The target is a DUF4864 domain-containing protein from Marinobacter.

Target sequence: MLLLNTLCRQALVRTLVAVCLFSAGSSVWADGREQAVRDTILSQIEAFAIDDAEAAWSYASDAIQAQFGSPDVFISMVRQRYPAIYRATEIEFRELVPHDGFVVQTVRFKGPQGGLWDSVYTLTEQEDGWHIGGVALKQANLGI

Starting minibinder sequence: QEEEFVEVEVEDDDDDDNVIVFFMSLKIIRLLRPIIDRMKDEEDRRLLKELIEIVEEVEEENQ

Modelled complex:
């Protein structure tokens, strides 16, 4: 009586664990893309903040790298033309919209002088993860 | 064969309110149009429309 009851309970627990792990995998993948895209953008911004040109470069797509040629040229361009990203003080992720082979992520930045900026990031998934393929930045119009 | 990039800084000499800077592939910018309808925020839609309009103006000038 006791041995049969114990075997039934062990079989049920093993079955439930396997089903839970399978279901969780699917859910994590959907959430994982949004988090991976955010982590990519945050990692590049952190690299700018510490002036790690090689790290900032590593998050750029192959196409961006071909366009700018070197890490030092790339970070100099960002410093000069994108100061609200280069020295962002606040970062707000807004919308993620996936599309055939890339994603669009909108981000609001507070720049080093306190201005608000709206941006559009495009990212492509390469073999080693997400890479930034383009950025647009415009000063936010706060409804005036 | 090669991916064409646009790097633009648009300044209004009379008014600095509409400054936009970007570098983005023309191929991707042309694909932004169907994405606009899927965005919920009006400000985000407006920015994407502006990018597309700038590219269309550049292409017309190169014809």
């Amino acid at each position: 009586m006791l041995l049969l009851n114990t075997l039934c309970r062990q079989a049920l627990v093993r079955t439930l664990v396997a089903v839970c792990l399978f279901s969780a995998g699917s859910s994590v993948w959907a959430d994982g893309r949004e988090q991976a895209v955010r982590d990519t953008i945050l990692s590049q911004i952190e690299a700018f903040a510490i002036d790690d040109a090689e790290a900032a470069w590593s998050y750029a797509s192959d196409a961006i790298q071909a366009q700018f040629g070197s890490p030092d040229v790339f970070i100099s361009m960002v410093r000069q033309r994108y100061p609200a990203i280069y020295r962002a003080t606040e970062i707000e992720f807004r919308e993620l919209v996936p599309h055939d082979g890339f994603v669009v992520q909108t981000v609001r930045f507070k720049g080093p002088q306190g201005g608000l900026w709206d941006s559009v990031y495009t990212l492509t998934e390469q073999e080693d993860g997400w890479h930034i393929g383009g950025v647009a930045l415009k000063q936010a119009n706060l409804g005036i | 064969q090669e991916e064409e990039f646009v790097e633009v800084e648009v300044e209004d000499d009379d008014d600095d309110d509409n400054v936009i800077v970007f570098f983005m592939s023309l191929k991707i910018i042309r694909l932004l149009r169907p994405i606009i309808d899927r965005m919920k925020d009006e400000e985000d839609r407006r920015l994407l429309k502006e990018l597309i309009e700038i590219v269309e103006e550049v292409e017309e000038e190169n014809q």

All structures and outcomes described here are computed predictions, and none comes from an experiment.

## Mutant 1: E3Y

The starting design is the first reference. Its loop residue Glu3, which only grazes target Ala63, becomes tyrosine. Predicted affinity is about the same, and the mutation is not kept. The ring lies against target Ala63 and Ala66, but covering these small side chains seems to add little.

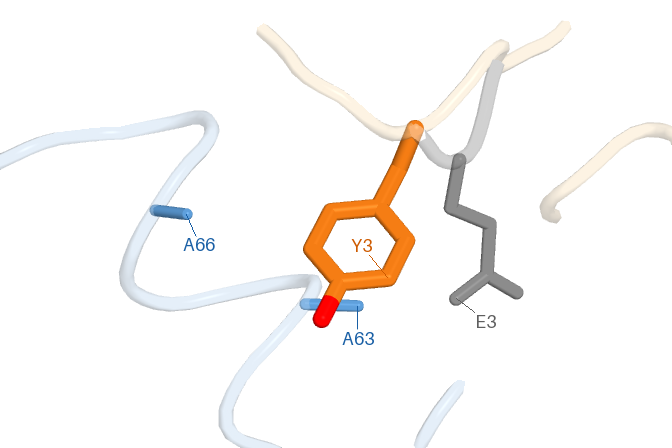
E3Y beside target Ala63 and Ala66, with the old side chain in gray, the new one in orange and target residues in blue. Throughout, dashed lines are the polar contacts of just the one model drawn; the description keeps to bonds found in a majority of the models.

## Mutant 2: L32N+L51M

Binder Leu32, in helix 1, brushes target Val104, while Leu51, in helix 2, rests on target Ala136. The mutant ranks lower and is dropped. Asn32 makes only glancing contact with target Phe102, Val104 and Thr122, and Met51 scarcely reaches Ala136. An amide may suit this largely nonpolar patch poorly, though either mutation could be responsible.

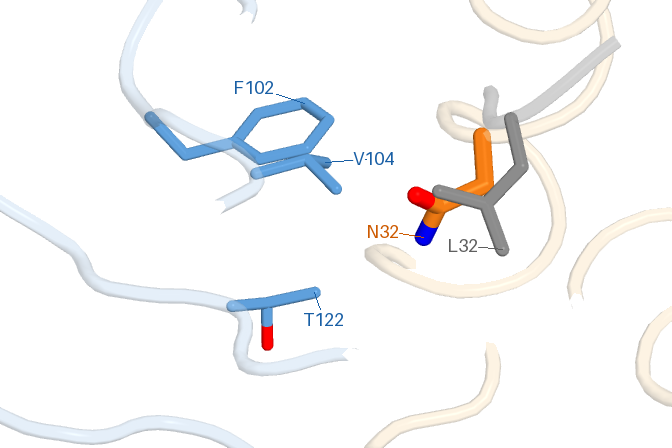
L32N with target Phe102, Val104 and Thr122.

## Mutant 3: L47F

Leu47, in the binder's helix 2, lies across the target's strands at Asp118, Ser119, Val120 and Lys138. With phenylalanine here, predicted affinity rises, and this mutant becomes the reference. Phe47 retains those neighbors and also reaches target Ala136 and Leu137. The broad, flat ring probably covers this part of the sheet more fully than leucine can.

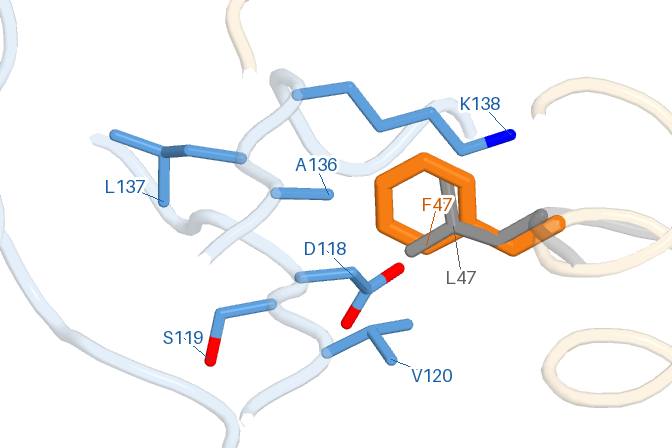
L47F with target Asp118 to Val120 and Ala136 to Lys138.

## Mutant 4: L31K+I35V

Both mutations fall in the binder's helix 1. In the reference, Leu31 touches target His99 and Phe102, and Ile35 touches these as well as Val97 and Val104. Predicted binding is stronger, so both mutations join L47F in the new reference.

Val35 keeps the partners of the larger isoleucine, and Lys31 stays on Phe102 but leaves His99. Lysine may offer its hydrocarbon stem to the ring while its charge faces water. However, the contacts do not clearly explain the gain, and neither mutation is tested alone.

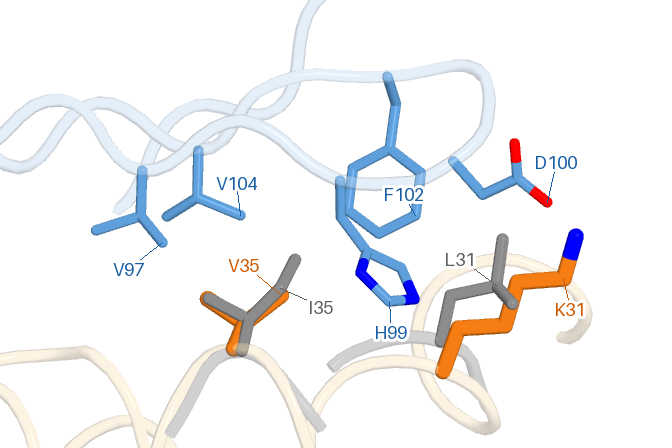
L31K+I35V with target Val97, His99, Asp100, Phe102 and Val104.

## Mutant 5: N18K+L51I

The binder's loop residue Asn18 lightly touches target Lys138 and Gln139, and Leu51 of helix 2 sits on target Ala136. The pair is predicted to be tolerated, with no real gain, and the reference stays. Lys18 finds no lasting partner. Ile51 adds target Val120, but binder Met24 loses target Val135, so small effects may cancel.

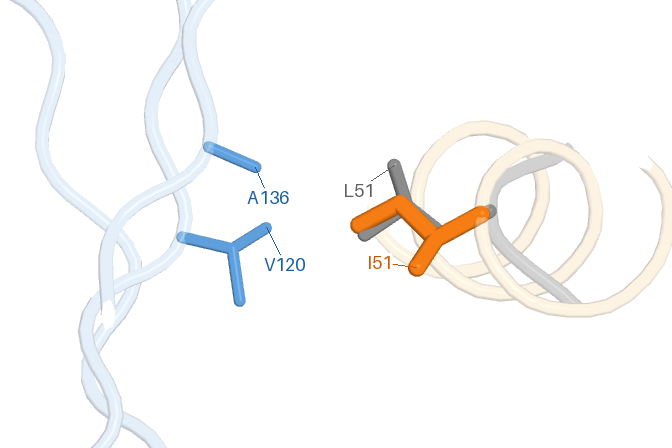
L51I with target Val120 and Ala136.

## Mutant 6: V21I+F23N

The binder's strand 2 pairs with a target strand through backbone hydrogen bonds, from Val21 to target Leu137 and from Phe23 to target Val135. Val21 also leans on target Tyr82 and Leu137. Phe23 sets its ring against target Ile64 and Phe68, and its backbone bonds to Tyr82.

The mutant ranks about level with the reference, which is retained. The backbone bonds survive, Ile21 adds target Arg81, and Asn23 hydrogen-bonds to target Gln67, which binder Phe5 and Glu7 now also contact. These gains may offset the missing ring.

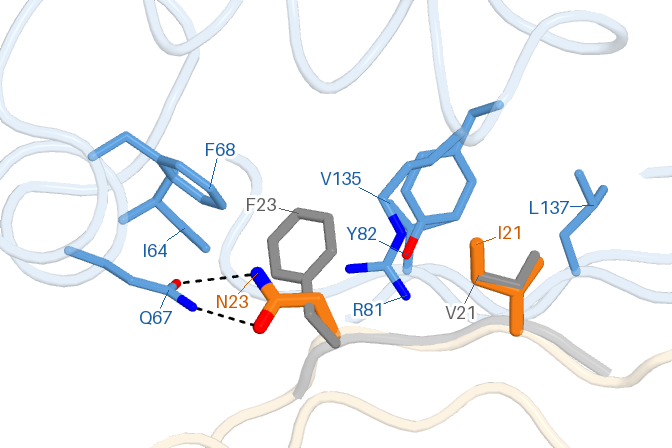
V21I+F23N with target Ile64, Gln67, Phe68, Arg81, Tyr82, Val135 and Leu137.

## Mutant 7: F23D

Aspartate replaces binder Phe23, the strand 2 ring that meets target Ile64 and Phe68. Predicted affinity falls, and the mutation is discarded. Asp23 preserves the backbone bonds, forms a salt bridge with target Arg81 and adds a hydrogen bond to target Tyr82, while binder Glu3 loses target Ala63. The new polar contacts probably fail to repay the cost of removing the ring and partly burying a charge.

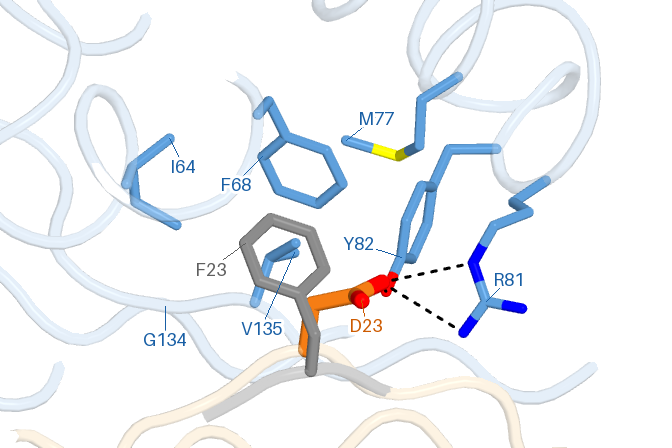
F23D with target Ile64, Phe68, Arg81, Tyr82 and Val135.

## Mutant 8: D12Q+F47Q

Binder Asp12 lies in a loop with no stable target contact, whereas Phe47 spans target Asp118 to Val120 and Ala136 to Lys138. Predicted binding is far weaker, and the reference stands. Gln12 remains unengaged, and Gln47 holds only Asp118 and Val120. Loss of the ring's broad coverage is the likeliest cause, although the paired mutation prevents a firm assignment.

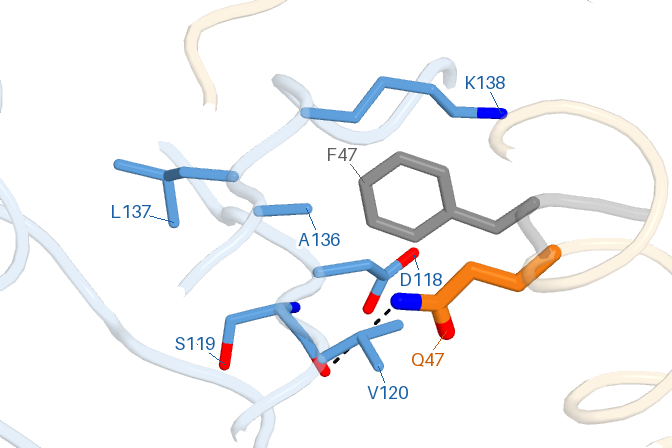
F47Q with target Asp118 to Val120 and Ala136 to Lys138.

## Mutant 9: D12E+I20F

The binder's unengaged Asp12 becomes glutamate, and Ile20, which lies against target Lys138 from strand 2, becomes phenylalanine. Predicted affinity hardly moves, and neither mutation is carried forward. Glu12 has no steady partner, and Phe20 still meets only Lys138. Some contacts shift elsewhere, but the larger side chain apparently finds little extra surface to cover.

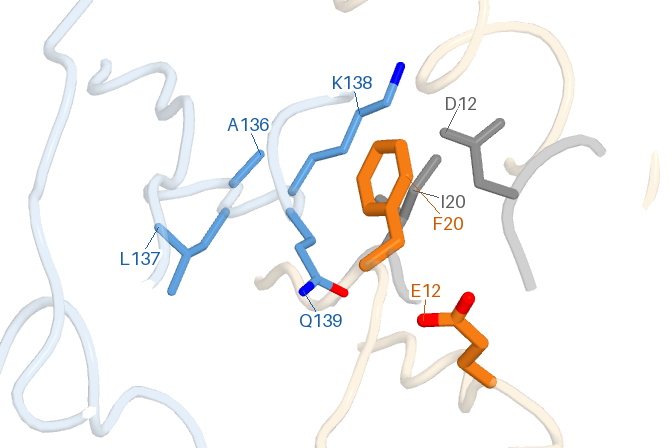
D12E+I20F with target Ala136, Leu137, Lys138 and Gln139.

## Mutant 10: V21I

Binder Val21, the strand 2 neighbor of target Tyr82 and Leu137, now changes alone. The mutation is predicted to be tolerated but neutral, so the reference is unchanged. Ile21 keeps the backbone pairing and again reaches target Arg81. There seems to be room for another carbon, but little reward for it.

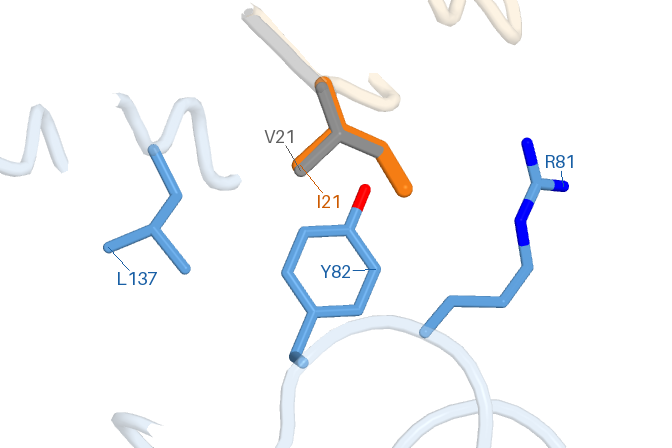
V21I with target Arg81, Tyr82 and Leu137.

## Mutant 11: F23W+F47Y

Two binder rings grow: Phe23, against target Ile64 and Phe68, and Phe47, over the target strands around Val120 and Ala136. The mutant ranks far lower and is set aside.

Trp23 keeps Phe68 and gains target Met77 and Tyr82, but leaves Ile64. Tyr47 hydrogen-bonds to the target backbone at Asp118, Leu137 and Lys138, yet no longer rests against Ala136 or Leu137. Tryptophan may be too bulky, or the tyrosine hydroxyl may displace its ring and be costly to take out of water. Their effects cannot be separated here.

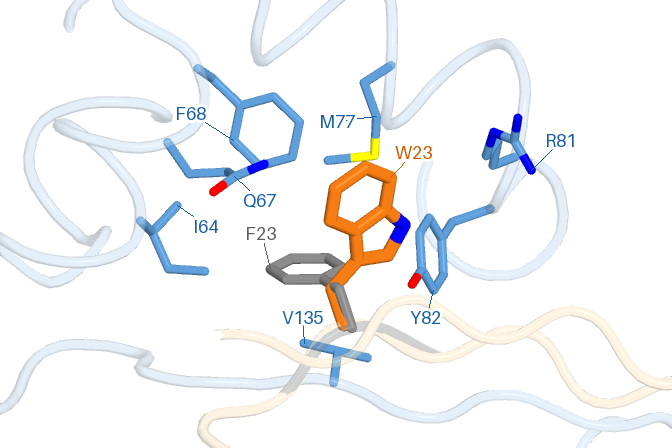
F23W with target Ile64, Phe68, Met77 and Tyr82.

## Mutant 12: F23N

This single mutation takes the binder's Phe23 ring away from target Ile64 and Phe68. Predicted binding is essentially unchanged, and the reference keeps phenylalanine. As in mutant 6, Asn23 holds the backbone bonds and hydrogen-bonds to target Gln67, against which binder Phe5 settles. Tolerance of asparagine therefore does not depend on V21I, and the contrast with the similarly sized aspartate suggests that negative charge is the liability.

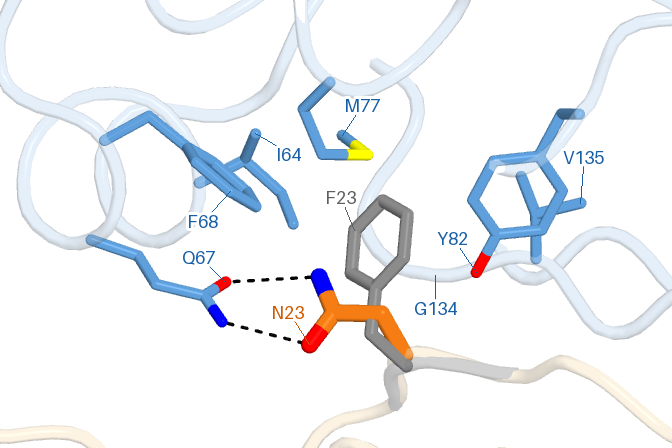
F23N with target Ile64, Gln67, Phe68, Tyr82 and Val135.

## Mutant 13: N18L+I28A

Binder Asn18 skims target Lys138 and Gln139 from its loop, and Ile28, in helix 1, presses on target Phe102 and Thr122. The combination is predicted to be damaging and is not kept. Leu18 settles against Lys138. Ala28 has the same partners as isoleucine, but binder Val35 loses target His99 and Phe102. Shortening residue 28 may loosen the seating of helix 1, although N18L could also contribute.

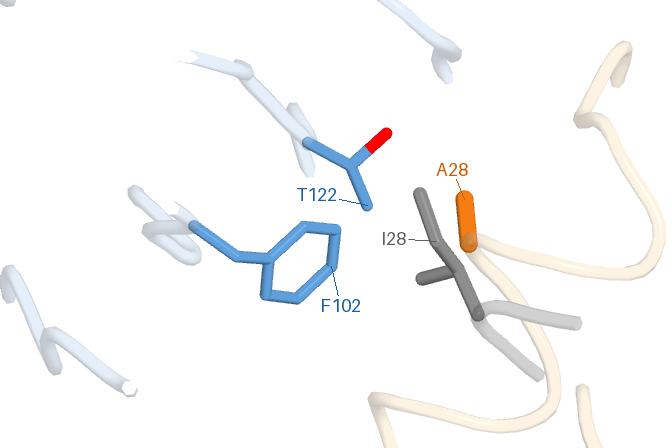
I28A with target Phe102 and Thr122.

## Mutant 14: F47V

Valine replaces binder Phe47, which bridges target Asp118 to Val120 and Ala136 to Lys138. Predicted affinity is lower, so phenylalanine stays. Val47 reaches only Val120 and Lys138, and binder Leu51 loses Ala136. Valine is probably too short to span the site, and its branching near the backbone is generally less favorable in a helix.

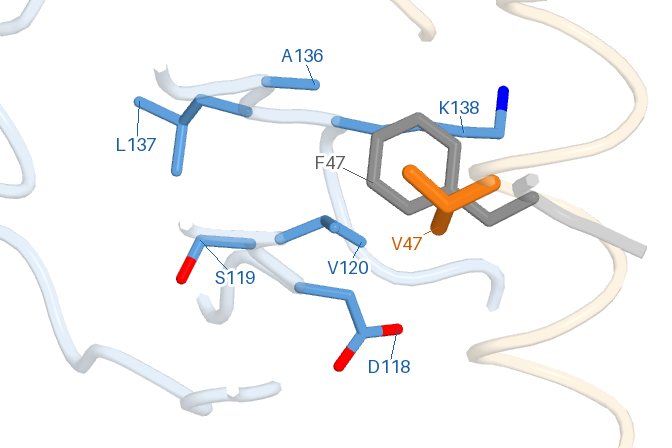
F47V with target Asp118 to Val120 and Ala136 to Lys138.

## Mutant 15: F22P+D44A

Phe22, in the binder's strand 2, covers target Ala136. Binder Asp44, in helix 2, forms a salt bridge with target Arg94 and a hydrogen bond with Thr106, close to the target's like-charged Glu95. Predicted affinity falls steeply, and the mutant is dropped.

Pro22 leaves Ala136, though its backbone bonds to target Tyr82, and Ala44 retains only a faint contact with Thr106. Proline lacks an amide hydrogen and may distort the strand, while alanine removes a polar anchor. Either or both could explain the loss.

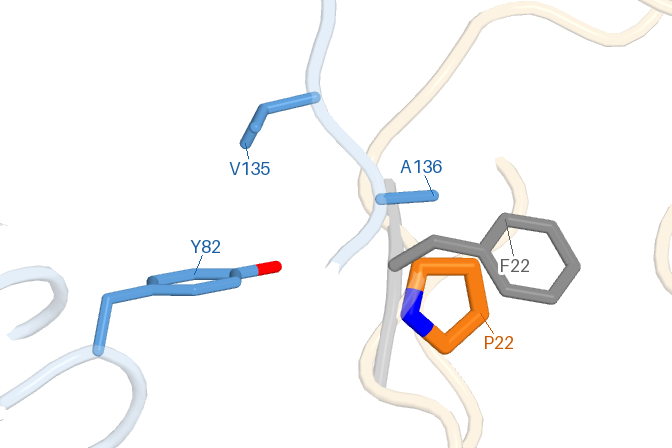
F22P with target Tyr82, Val135 and Ala136.

## Mutant 16: D41S

Asp41, in the loop between the binder's helices, makes a salt bridge to target Arg94 and a backbone hydrogen bond to target Glu95. The serine mutant ranks about the same and is not adopted. Ser41 keeps the backbone bond and hydrogen-bonds to Arg94. A neutral partner may suffice because binder Asp44 still pairs with that arginine.

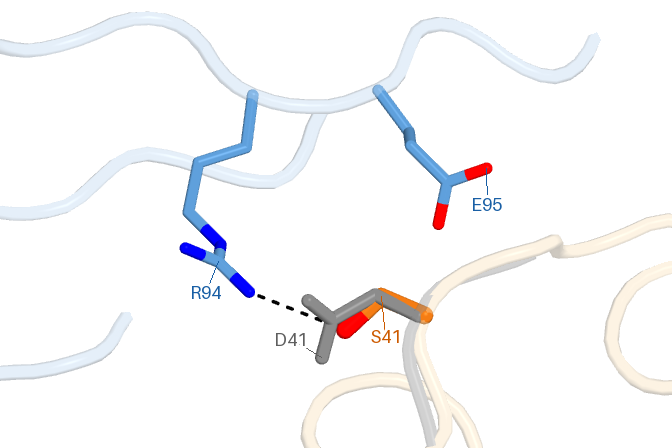
D41S with target Arg94 and Glu95.

## Mutant 17: F22M

Methionine takes the place of binder Phe22, over target Ala136. Predicted affinity holds steady, and the reference remains. Met22 touches the same alanine, and binder Leu51 gains target Val120. A flexible nonpolar chain appears to serve as well as a ring at this strand position.

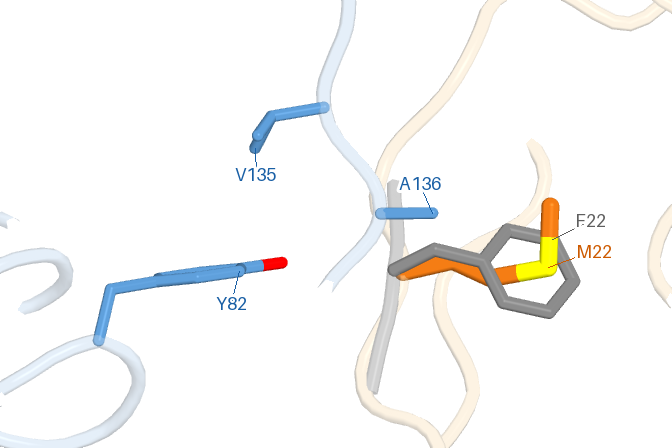
F22M with target Tyr82, Val135 and Ala136.

## What the predictions favor

The best design overall is mutant 4, which carries L31K+I35V+L47F and ranks far higher than the starting minibinder.

Final sequence: QEEEFVEVEVEDDDDDDNVIVFFMSLKIIRKLRPVIDRMKDEEDRRFLKELIEIVEEVEEENQ

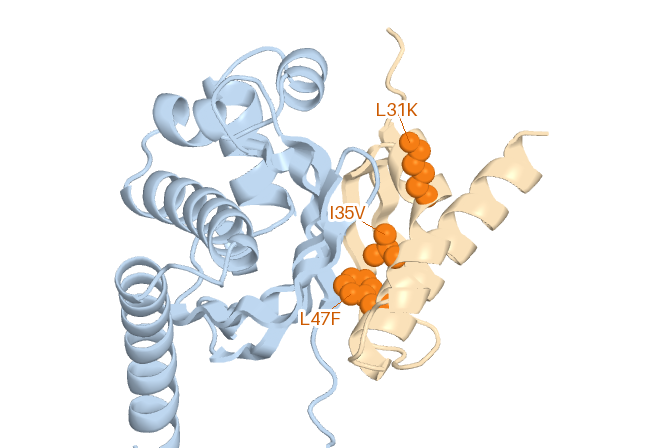
The whole final complex, with the target in pale blue, the binder in pale orange and the L31K+I35V+L47F side chains as orange spheres.

The predictions favor a binder that pairs a strand with the target's sheet and lays helices across its face. Binder positions 21 and 23 supply the backbone bonds to target Leu137 and Val135, and the side chains of this strand have some freedom: valine or isoleucine at 21, phenylalanine or methionine at 22, and phenylalanine or asparagine at 23.

The clearest preference is for phenylalanine at binder position 47, spanning the target strands around Val120 and Ala136. In helix 1, the favored design sets Ile28, Lys31 and Val35 around target Phe102, with the last two supported only as a pair. Binder Asp44 provides a polar link to target Arg94 and Thr106, while position 41 accepts aspartate or serine.

Single mutations argue against aspartate at binder position 23 and a smaller aliphatic side chain at 47. Paired mutations warn, less specifically, against glutamine or tyrosine at 47, tryptophan at 23, proline at 22, alanine at 28 or 44, and L32N+L51M. Overall, the predictions favor preserving the strand pairing and the nonpolar cover on the sheet over adding hydrogen bonds or salt bridges.